Nanobody variants against shikimate kinase

The target is shikimate kinase from Mammaliicoccus: MMSIVLVGFMGVGKTTIGELLSEKCNKSLVDIDSYIVNTMKLSIPEIFDKYGEQYFRDLETKALLEWIDKDVIISTGGGIVESTSTKRILNKTRHVFWLKCDIEVVFKRIQQDNNRPNANGKSLKELKALYSKRELSYNEIAFKQIDADRPIEVVANEIIESL

The starting binder is a nanobody (VHH): QVQLVESGGALVQPGGSLRLSCAASGFTSSTGVDSWYRQAPGKEREWVAAINSPDGGTSYEDSVKGRFTISRDDARNTVYLQMNSLKPEDTAVYYCARFTRRRSKAVEYWGQGTQVTVSS

The two are predicted to dock like this:
Amino acid sequence: MMSIVLVGFMGVGKTTIGELLSEKCNKSLVDIDSYIVNTMKLSIPEIFDKYGEQYFRDLETKALLEWIDKDVIISTGGGIVESTSTKRILNKTRHVFWLKCDIEVVFKRIQQDNNRPNANGKSLKELKALYSKRELSYNEIAFKQIDADRPIEVVANEIIESL
Amino acid sequence: QVQLVESGGALVQPGGSLRLSCAASGFTSSTGVDSWYRQAPGKEREWVAAINSPDGGTSYEDSVKGRFTISRDDARNTVYLQMNSLKPEDTAVYYCARFTRRRSKAVEYWGQGTQVTVSS
């Protein structure tokens, strides 16, 4: 059994699309960030504040290992590609889909989301630099790039047709 | 029972225009996404355009931006695809699809297709 993994920059709608895929495929959705939050009983900013970013990346690796070989939909945080251990796991995974939007669309969506410690307070220039850095990693590990600047139903349909 | 029926496919010359219609029967939902897809001989079906209900937001595949316009007439329960500046590569069977919810579950409906041929 293989997981279906959604990766992409913050604000592209990974969890929303994952929820629709979960319904259409009749598979459970595991959101890695939510899994960590529920396990730690702390928000992601609180984890960063108390234990640091590297500790959070280790939690991401452990969570990904827990679920990657199961028949589930996995939605990931935008920083899932920051560590080499998570990238190695994703490189071995067949159905990793990179959800990509234009940076302007992503920036607008990010300004409305207060739960991402690496996004809040960043200028568009800073977000573009982070986007450019991560884009290479998403491209490296992804099975297929999906244009996420379309209705979630169209996006989900393309993912299903690519399986 | 929901049924989608496409019409308006024809043979046209390059540079010509054509309007496709997708009439829905038995459908009562006010929310959802109406889409056009196309499939050329020997190619995979590809998405062309979508319109979201009720907000009316539209999206287009890059190769048709500026040439094709999707619209919806709610009173007639019909979706249109206005195709201008047609090129031979637009030759395909065009399908309409509607993505919506029924009893809180995602459902999708597909038409049978209408042939568009762009040739001199």

Residues are numbered sequentially along each chain, not by an antibody scheme. The target site combines helix residues Leu20, Glu23, Lys24, Glu153, Val154, Asn157 and Glu161 with loop residues Asp149, Arg150 and Pro151.

At the start, the binder's Val33 (CDR1) and Ala50 (CDR2) rest against target Pro151. From the framework, Trp47 lies against target Arg150 and Val154, Tyr37 hydrogen-bonds to target Asn157, and Arg45 forms a salt bridge with target Glu161. CDR3 reaches target Glu23, Lys24, Glu153 and Asn157.

All structures and binding effects here are computed, and none has been tested experimentally. Each variant is made from the best design so far, called the template, and compared with it. Every replacement is in the binder.

1. Phe99 in CDR3 sits against target Glu153 and Asn157. Is predicted binding lost with F99Y? Yes, it declines, and Phe99 stays. The variant has no reliable modelled pose, so its contacts are unknown. The added hydroxyl may be hard to accommodate where the ring meets the helix.

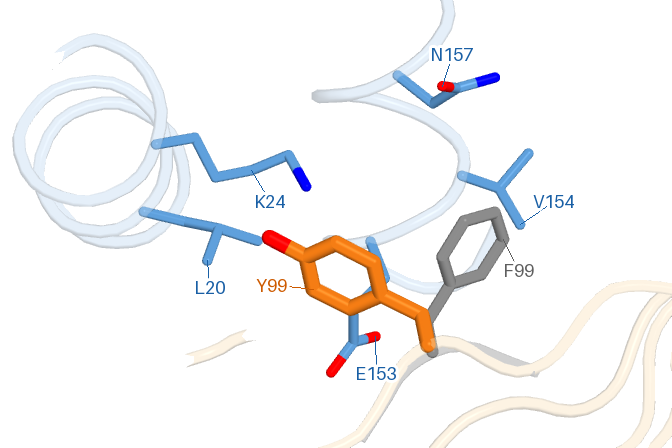
F99Y is laid onto the template's pose near target Leu20, Lys24, Glu153, Val154 and Asn157, with the old side chain gray, the new one orange and target residues blue. Dashes in these pictures mark polar contacts in a single prediction; the text goes by what most predictions agree on, which may be fewer bonds.

2. In CDR3, the backbone of Ala106 hydrogen-bonds to target Glu23, and Glu108 forms a salt bridge with target Lys24. If A106S and E108D were made together, would binding suffer? No, it is predicted to improve, and this variant becomes the template. Both interactions persist, and binder Phe99 gains contact with target Val154. The shorter acid may draw the loop closer, but neither replacement can be credited alone.

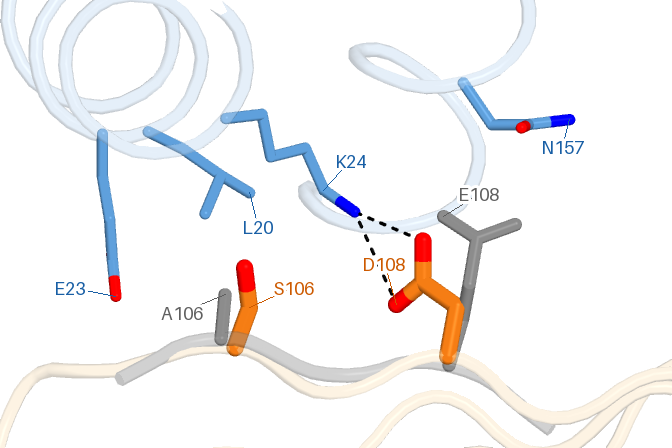
A106S and E108D are shown with target Leu20, Glu23, Lys24 and Asn157.

3. Asn52 in CDR2 grazes target Pro151, while the backbone of Lys105 in CDR3 hydrogen-bonds to target Glu23. Up, down or flat: where does predicted binding go with N52I and K105N? Far down, so neither is kept. No dependable pose emerges. Losing a positive charge near target Glu23 could matter, though the two effects cannot be separated.

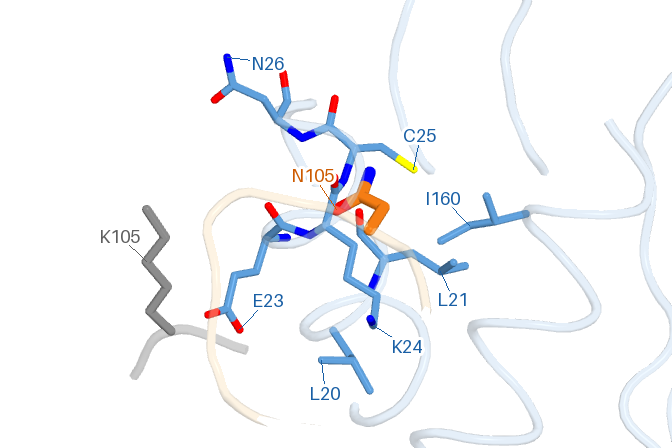
K105N is overlaid on the template's pose, with nearby target residues including Leu20, Glu23 and Lys24.

4. Ser104 in CDR3 only brushes target Glu23. After S104G, does predicted binding go down? No, it rises sharply, and Gly104 joins the template. Its own contact remains marginal, but binder Asp108 gains a hydrogen bond to target Asn157. Glycine allows backbone angles that other residues disfavor, which may let the loop settle better.

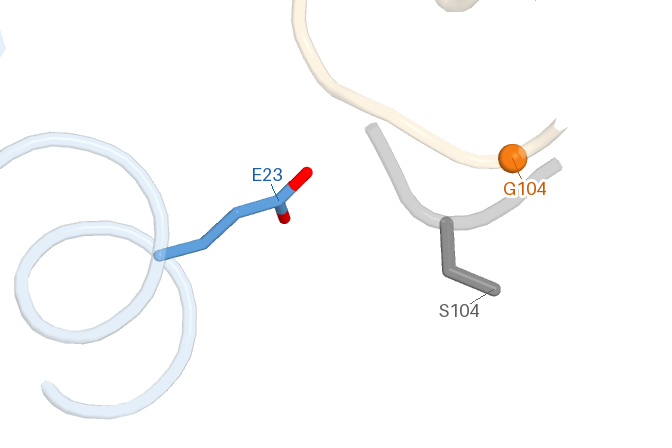
S104G is shown beside target Glu23.

5. Binder Phe99 now lies against target Glu153 and Val154, and the backbone of binder Ser106 bonds to target Glu23. Does a variant with F99T and S106R retain, exceed or fall short of the template's predicted binding? It falls far short and is dropped. The model cannot place it reliably. Threonine may cover too little of the helix, arginine may crowd the loop, or both.

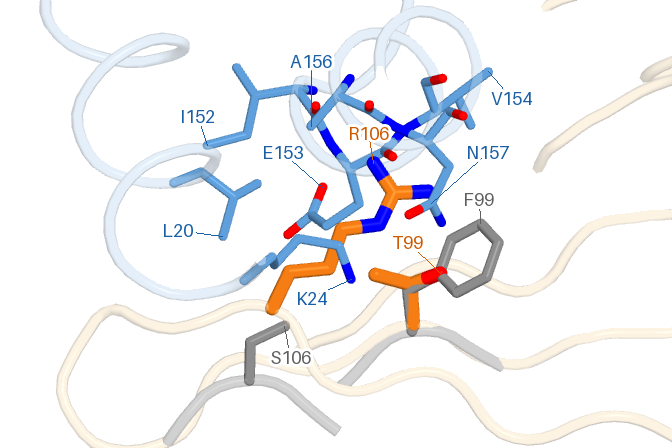
F99T and S106R are laid onto the template's pose near target residues including Leu20, Lys24, Glu153, Val154 and Asn157.

6. Ser59 in CDR2 makes only glancing contact with target Asp149, Arg150 and Pro151. What is the consequence of S59Y? Predicted binding is enhanced, and Tyr59 is carried forward. It packs against target Arg150 and Pro151, whose flat guanidinium group and nonpolar ring probably suit an aromatic partner. Binder Tyr37 regains a hydrogen bond to target Asn157, and binder Phe99 again rests on that residue. In exchange, binder Asp108 loses its bond there, and binder Ala50 loses its packing with target Pro151.

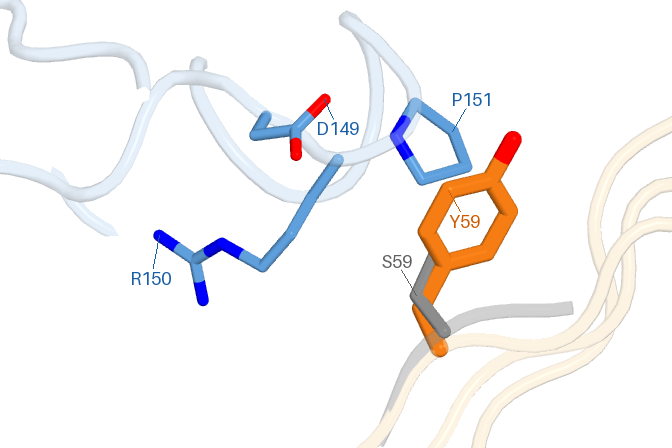
S59Y is shown with target Asp149, Arg150 and Pro151.

7. Ser35 in CDR1 just reaches target Val154. Is predicted binding lost with S35W? Yes, it declines steeply, and the template stands. There is no trustworthy pose to inspect, but the bulky indole probably needs more room than this position offers.

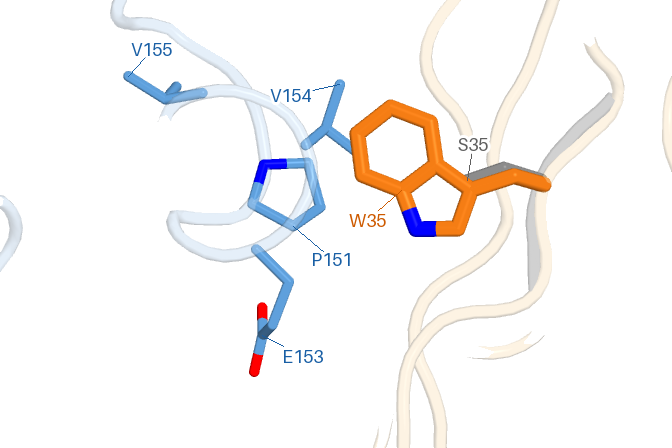
S35W is overlaid on the template's pose near target Pro151, Glu153, Val154 and Val155.

8. If S35L were made instead, at that same light contact with target Val154, would binding suffer? Yes, it is predicted to suffer badly, so Ser35 stays. Leu35 still only skims the valine. Binder Arg101 gains contact with target Leu20, but binder Phe99 loses its packing with target Val154, and binder Ser106 loses its backbone bond to target Glu23. Together with the tryptophan result, this suggests that bulk here unseats CDR3.

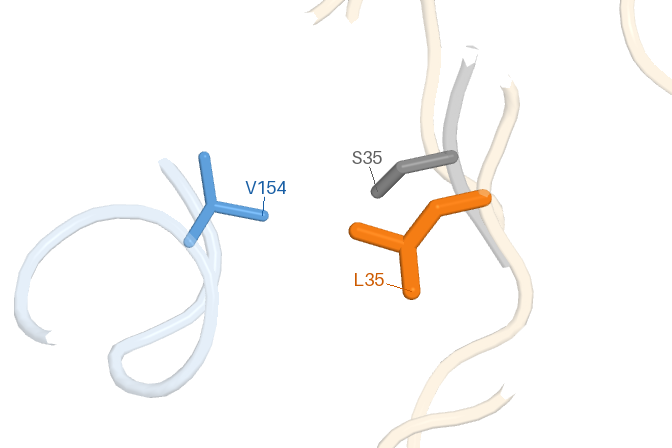
S35L is shown beside target Val154.

9. Binder Phe99 now covers target Glu153, Val154 and Asn157. Does F99K send predicted binding up, send it down or leave it flat? Down by a wide margin, and the variant is set aside without a reliable pose. Although lysine could in principle pair with target Glu153, a flexible charged chain seems a poor substitute for the ring's broad nonpolar face.

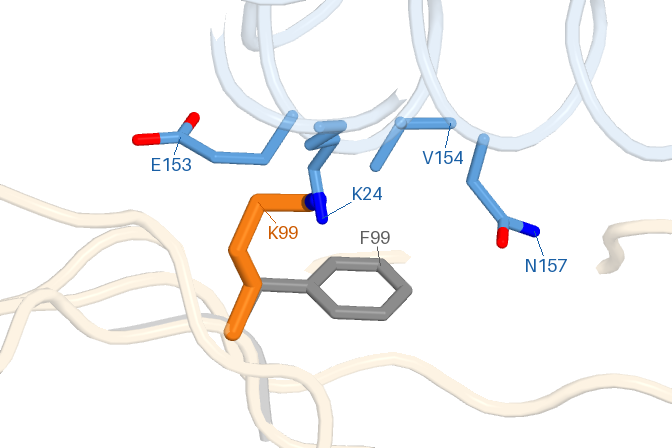
F99K is laid onto the template's pose near target Lys24, Glu153, Val154 and Asn157.

10. F99Y is tried on the current template, where the ring meets target Val154 as well as Glu153 and Asn157. Does predicted binding go down? Yes, this time a long way, and Phe99 remains. The pose is again uncertain. The intervening replacements have apparently made no room for a hydroxyl.

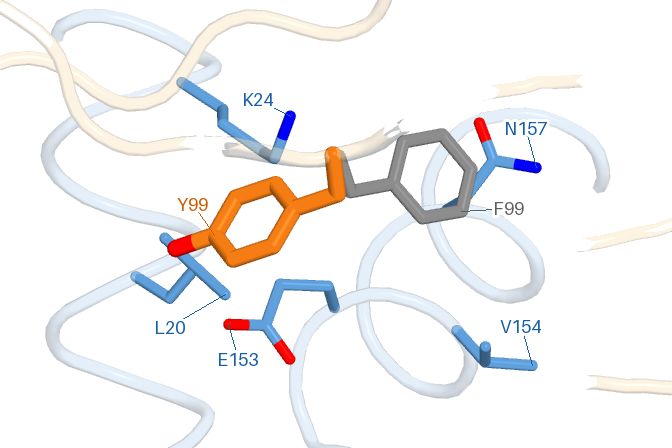
F99Y is overlaid on the template's pose near target Leu20, Lys24, Glu153, Val154 and Asn157.

11. Arg102 in CDR3 has no consistent contact with the target. Does R102E retain, exceed or fall short of the template's predicted binding? It roughly retains it, and the template is unchanged. Glu102 finds no steady partner either, which probably explains why reversing the charge matters so little.

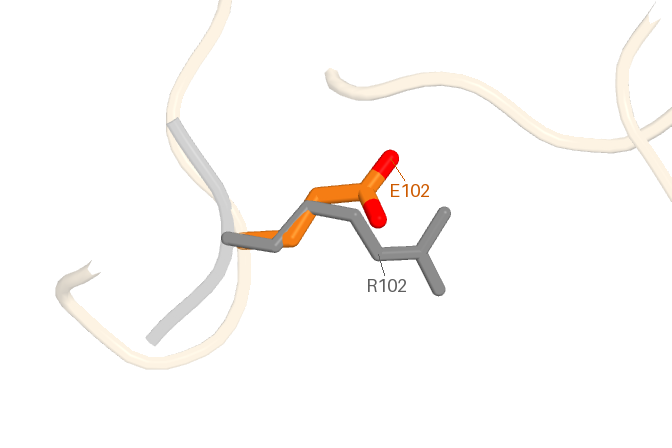
R102E is shown with no target residue close enough to draw.

12. Arg101 in CDR3 forms a salt bridge with target Glu23. What does R101N mean for binding? Predicted binding is reduced, so Arg101 is kept. Asn101 only grazes target Leu20 and Glu153. The likely cost is the salt bridge, which a short neutral amide cannot supply.

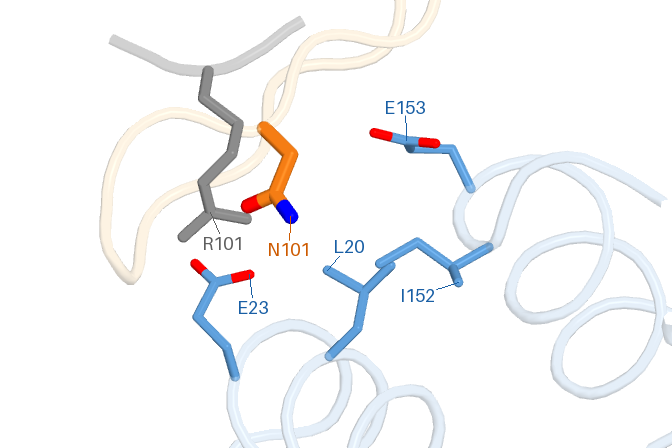
R101N is shown with target Leu20, Glu23, Ile152 and Glu153.

13. In this template, binder Lys105 touches target Glu23 only lightly. Is predicted binding lost with K105M? Yes, it drops heavily, and the lysine stays. No convincing pose results, and so faint a contact does not explain the drop. Both variants that remove this lysine fare badly, so its charge may help near the acidic target residue or support the loop's shape.

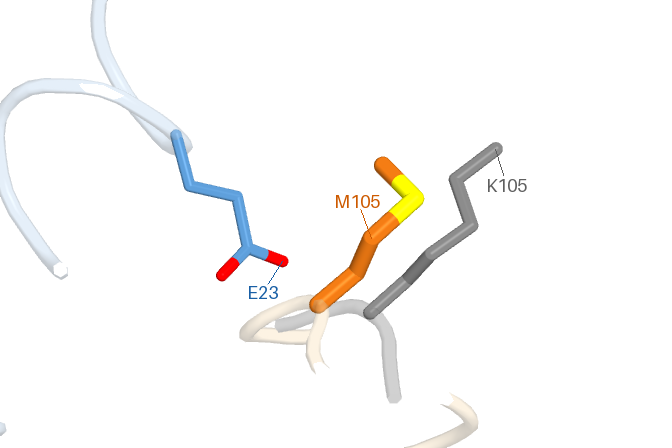
K105M is laid onto the template's pose beside target Glu23.

14. Binder Ser106 bonds through its backbone to target Glu23 and nestles against target Lys24. If S106N were made, would binding suffer? Yes, it is predicted to suffer greatly, and Ser106 is retained. Asn106 keeps the backbone bond, adds a hydrogen bond to target Glu23, and packs with target Leu20 and Glu23 instead of Lys24. The added contacts do not account for the loss, but a larger side chain may shift the loop unfavorably.

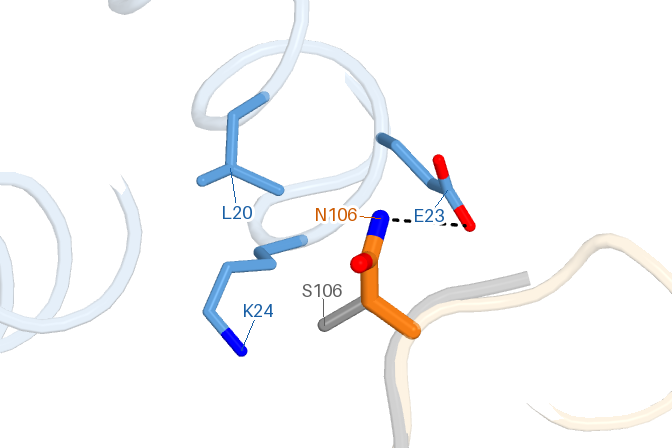
S106N is shown with target Leu20, Glu23 and Lys24.

15. Binder Gly104 lies at the edge of contact with target Glu23. Up, down or flat: how does G104N affect predicted binding? Down, so glycine stays. Asn104 makes the same faint contact. Glycine's advantage over both serine and asparagine points to backbone freedom as the likely cause.

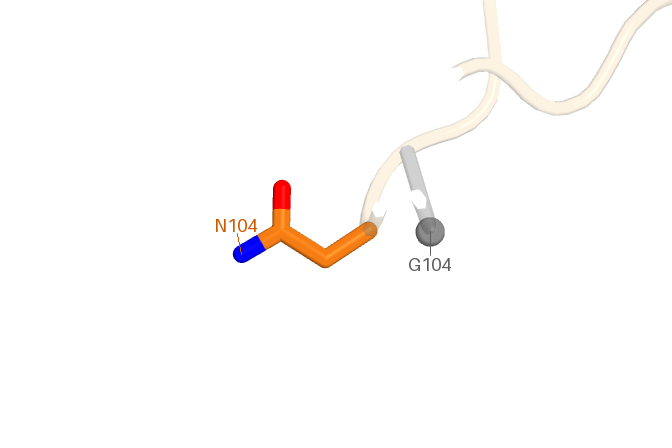
G104N is shown with no target residue near enough to appear.

16. Binder Tyr59 rests on target Arg150 and Pro151, and binder Phe99 on target Glu153, Val154 and Asn157. After Y59K and F99M, does predicted binding go down? Yes, steeply, and neither is adopted. The variant cannot be placed with confidence. Two aromatic faces are gone, and lysine may be repelled by target Arg150, but each replacement's share is unknown.

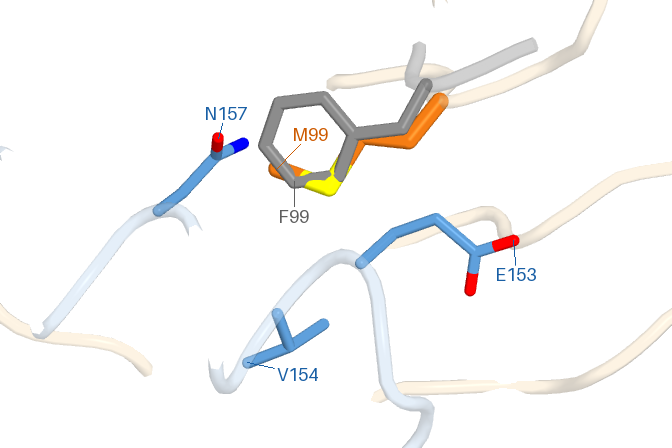
F99M is shown with target Glu153, Val154 and Asn157.

17. Val33 in CDR1 sits against target Pro151. Does V33L retain, exceed or fall short of the template's predicted binding? It retains about the same level, and Val33 stays. Leu33 keeps the proline contact and reaches target Glu153, while binder Tyr59 loses packing with target Arg150 and binder Phe99 with target Val154. The gain and losses may cancel.

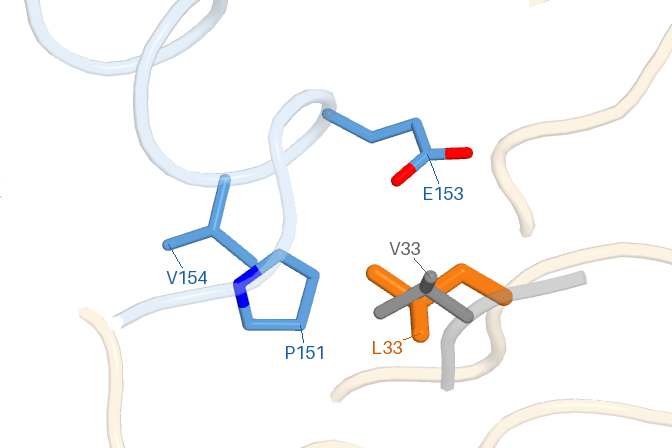
V33L is shown with target Pro151, Glu153 and Val154.

The best design overall carries S59Y, S104G, A106S and E108D. Its interface is modelled with confidence, and it is predicted to bind far better than the start.

Its sequence is: QVQLVESGGALVQPGGSLRLSCAASGFTSSTGVDSWYRQAPGKEREWVAAINSPDGGTYYEDSVKGRFTISRDDARNTVYLQMNSLKPEDTAVYYCARFTRRRGKSVDYWGQGTQVTVSS

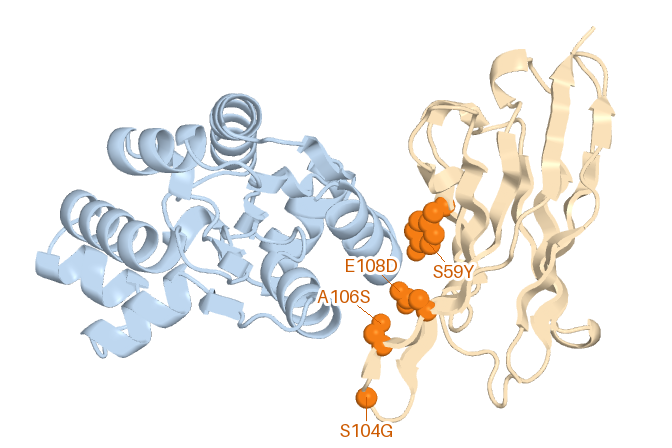
The whole final complex is shown with the target pale blue, the binder pale orange and the side chains that differ from the start as orange spheres.

Against this target, the predictions favor aromatic packing flanked by polar pairs. Binder Phe99 covers target Glu153, Val154 and Asn157, while binder Tyr59 and Trp47 lie over the patch formed by target Arg150, Pro151 and Val154. Valine or leucine at binder position 33 suits target Pro151. Around this core, binder Arg101, Asp108 and Arg45 pair with target Glu23, Lys24 and Glu161 respectively, and binder Tyr37 hydrogen-bonds to target Asn157. The framework residues are never varied, so their importance is inferred from contacts alone.

Elsewhere in the binder, the predictions favor glycine at 104, lysine at 105 and a small residue such as serine at 35 and 106, while position 102 tolerates either charge. They disfavor bulk at 35 or 106, a hydroxyl or positive charge at 99, and loss of the salt bridge at 101.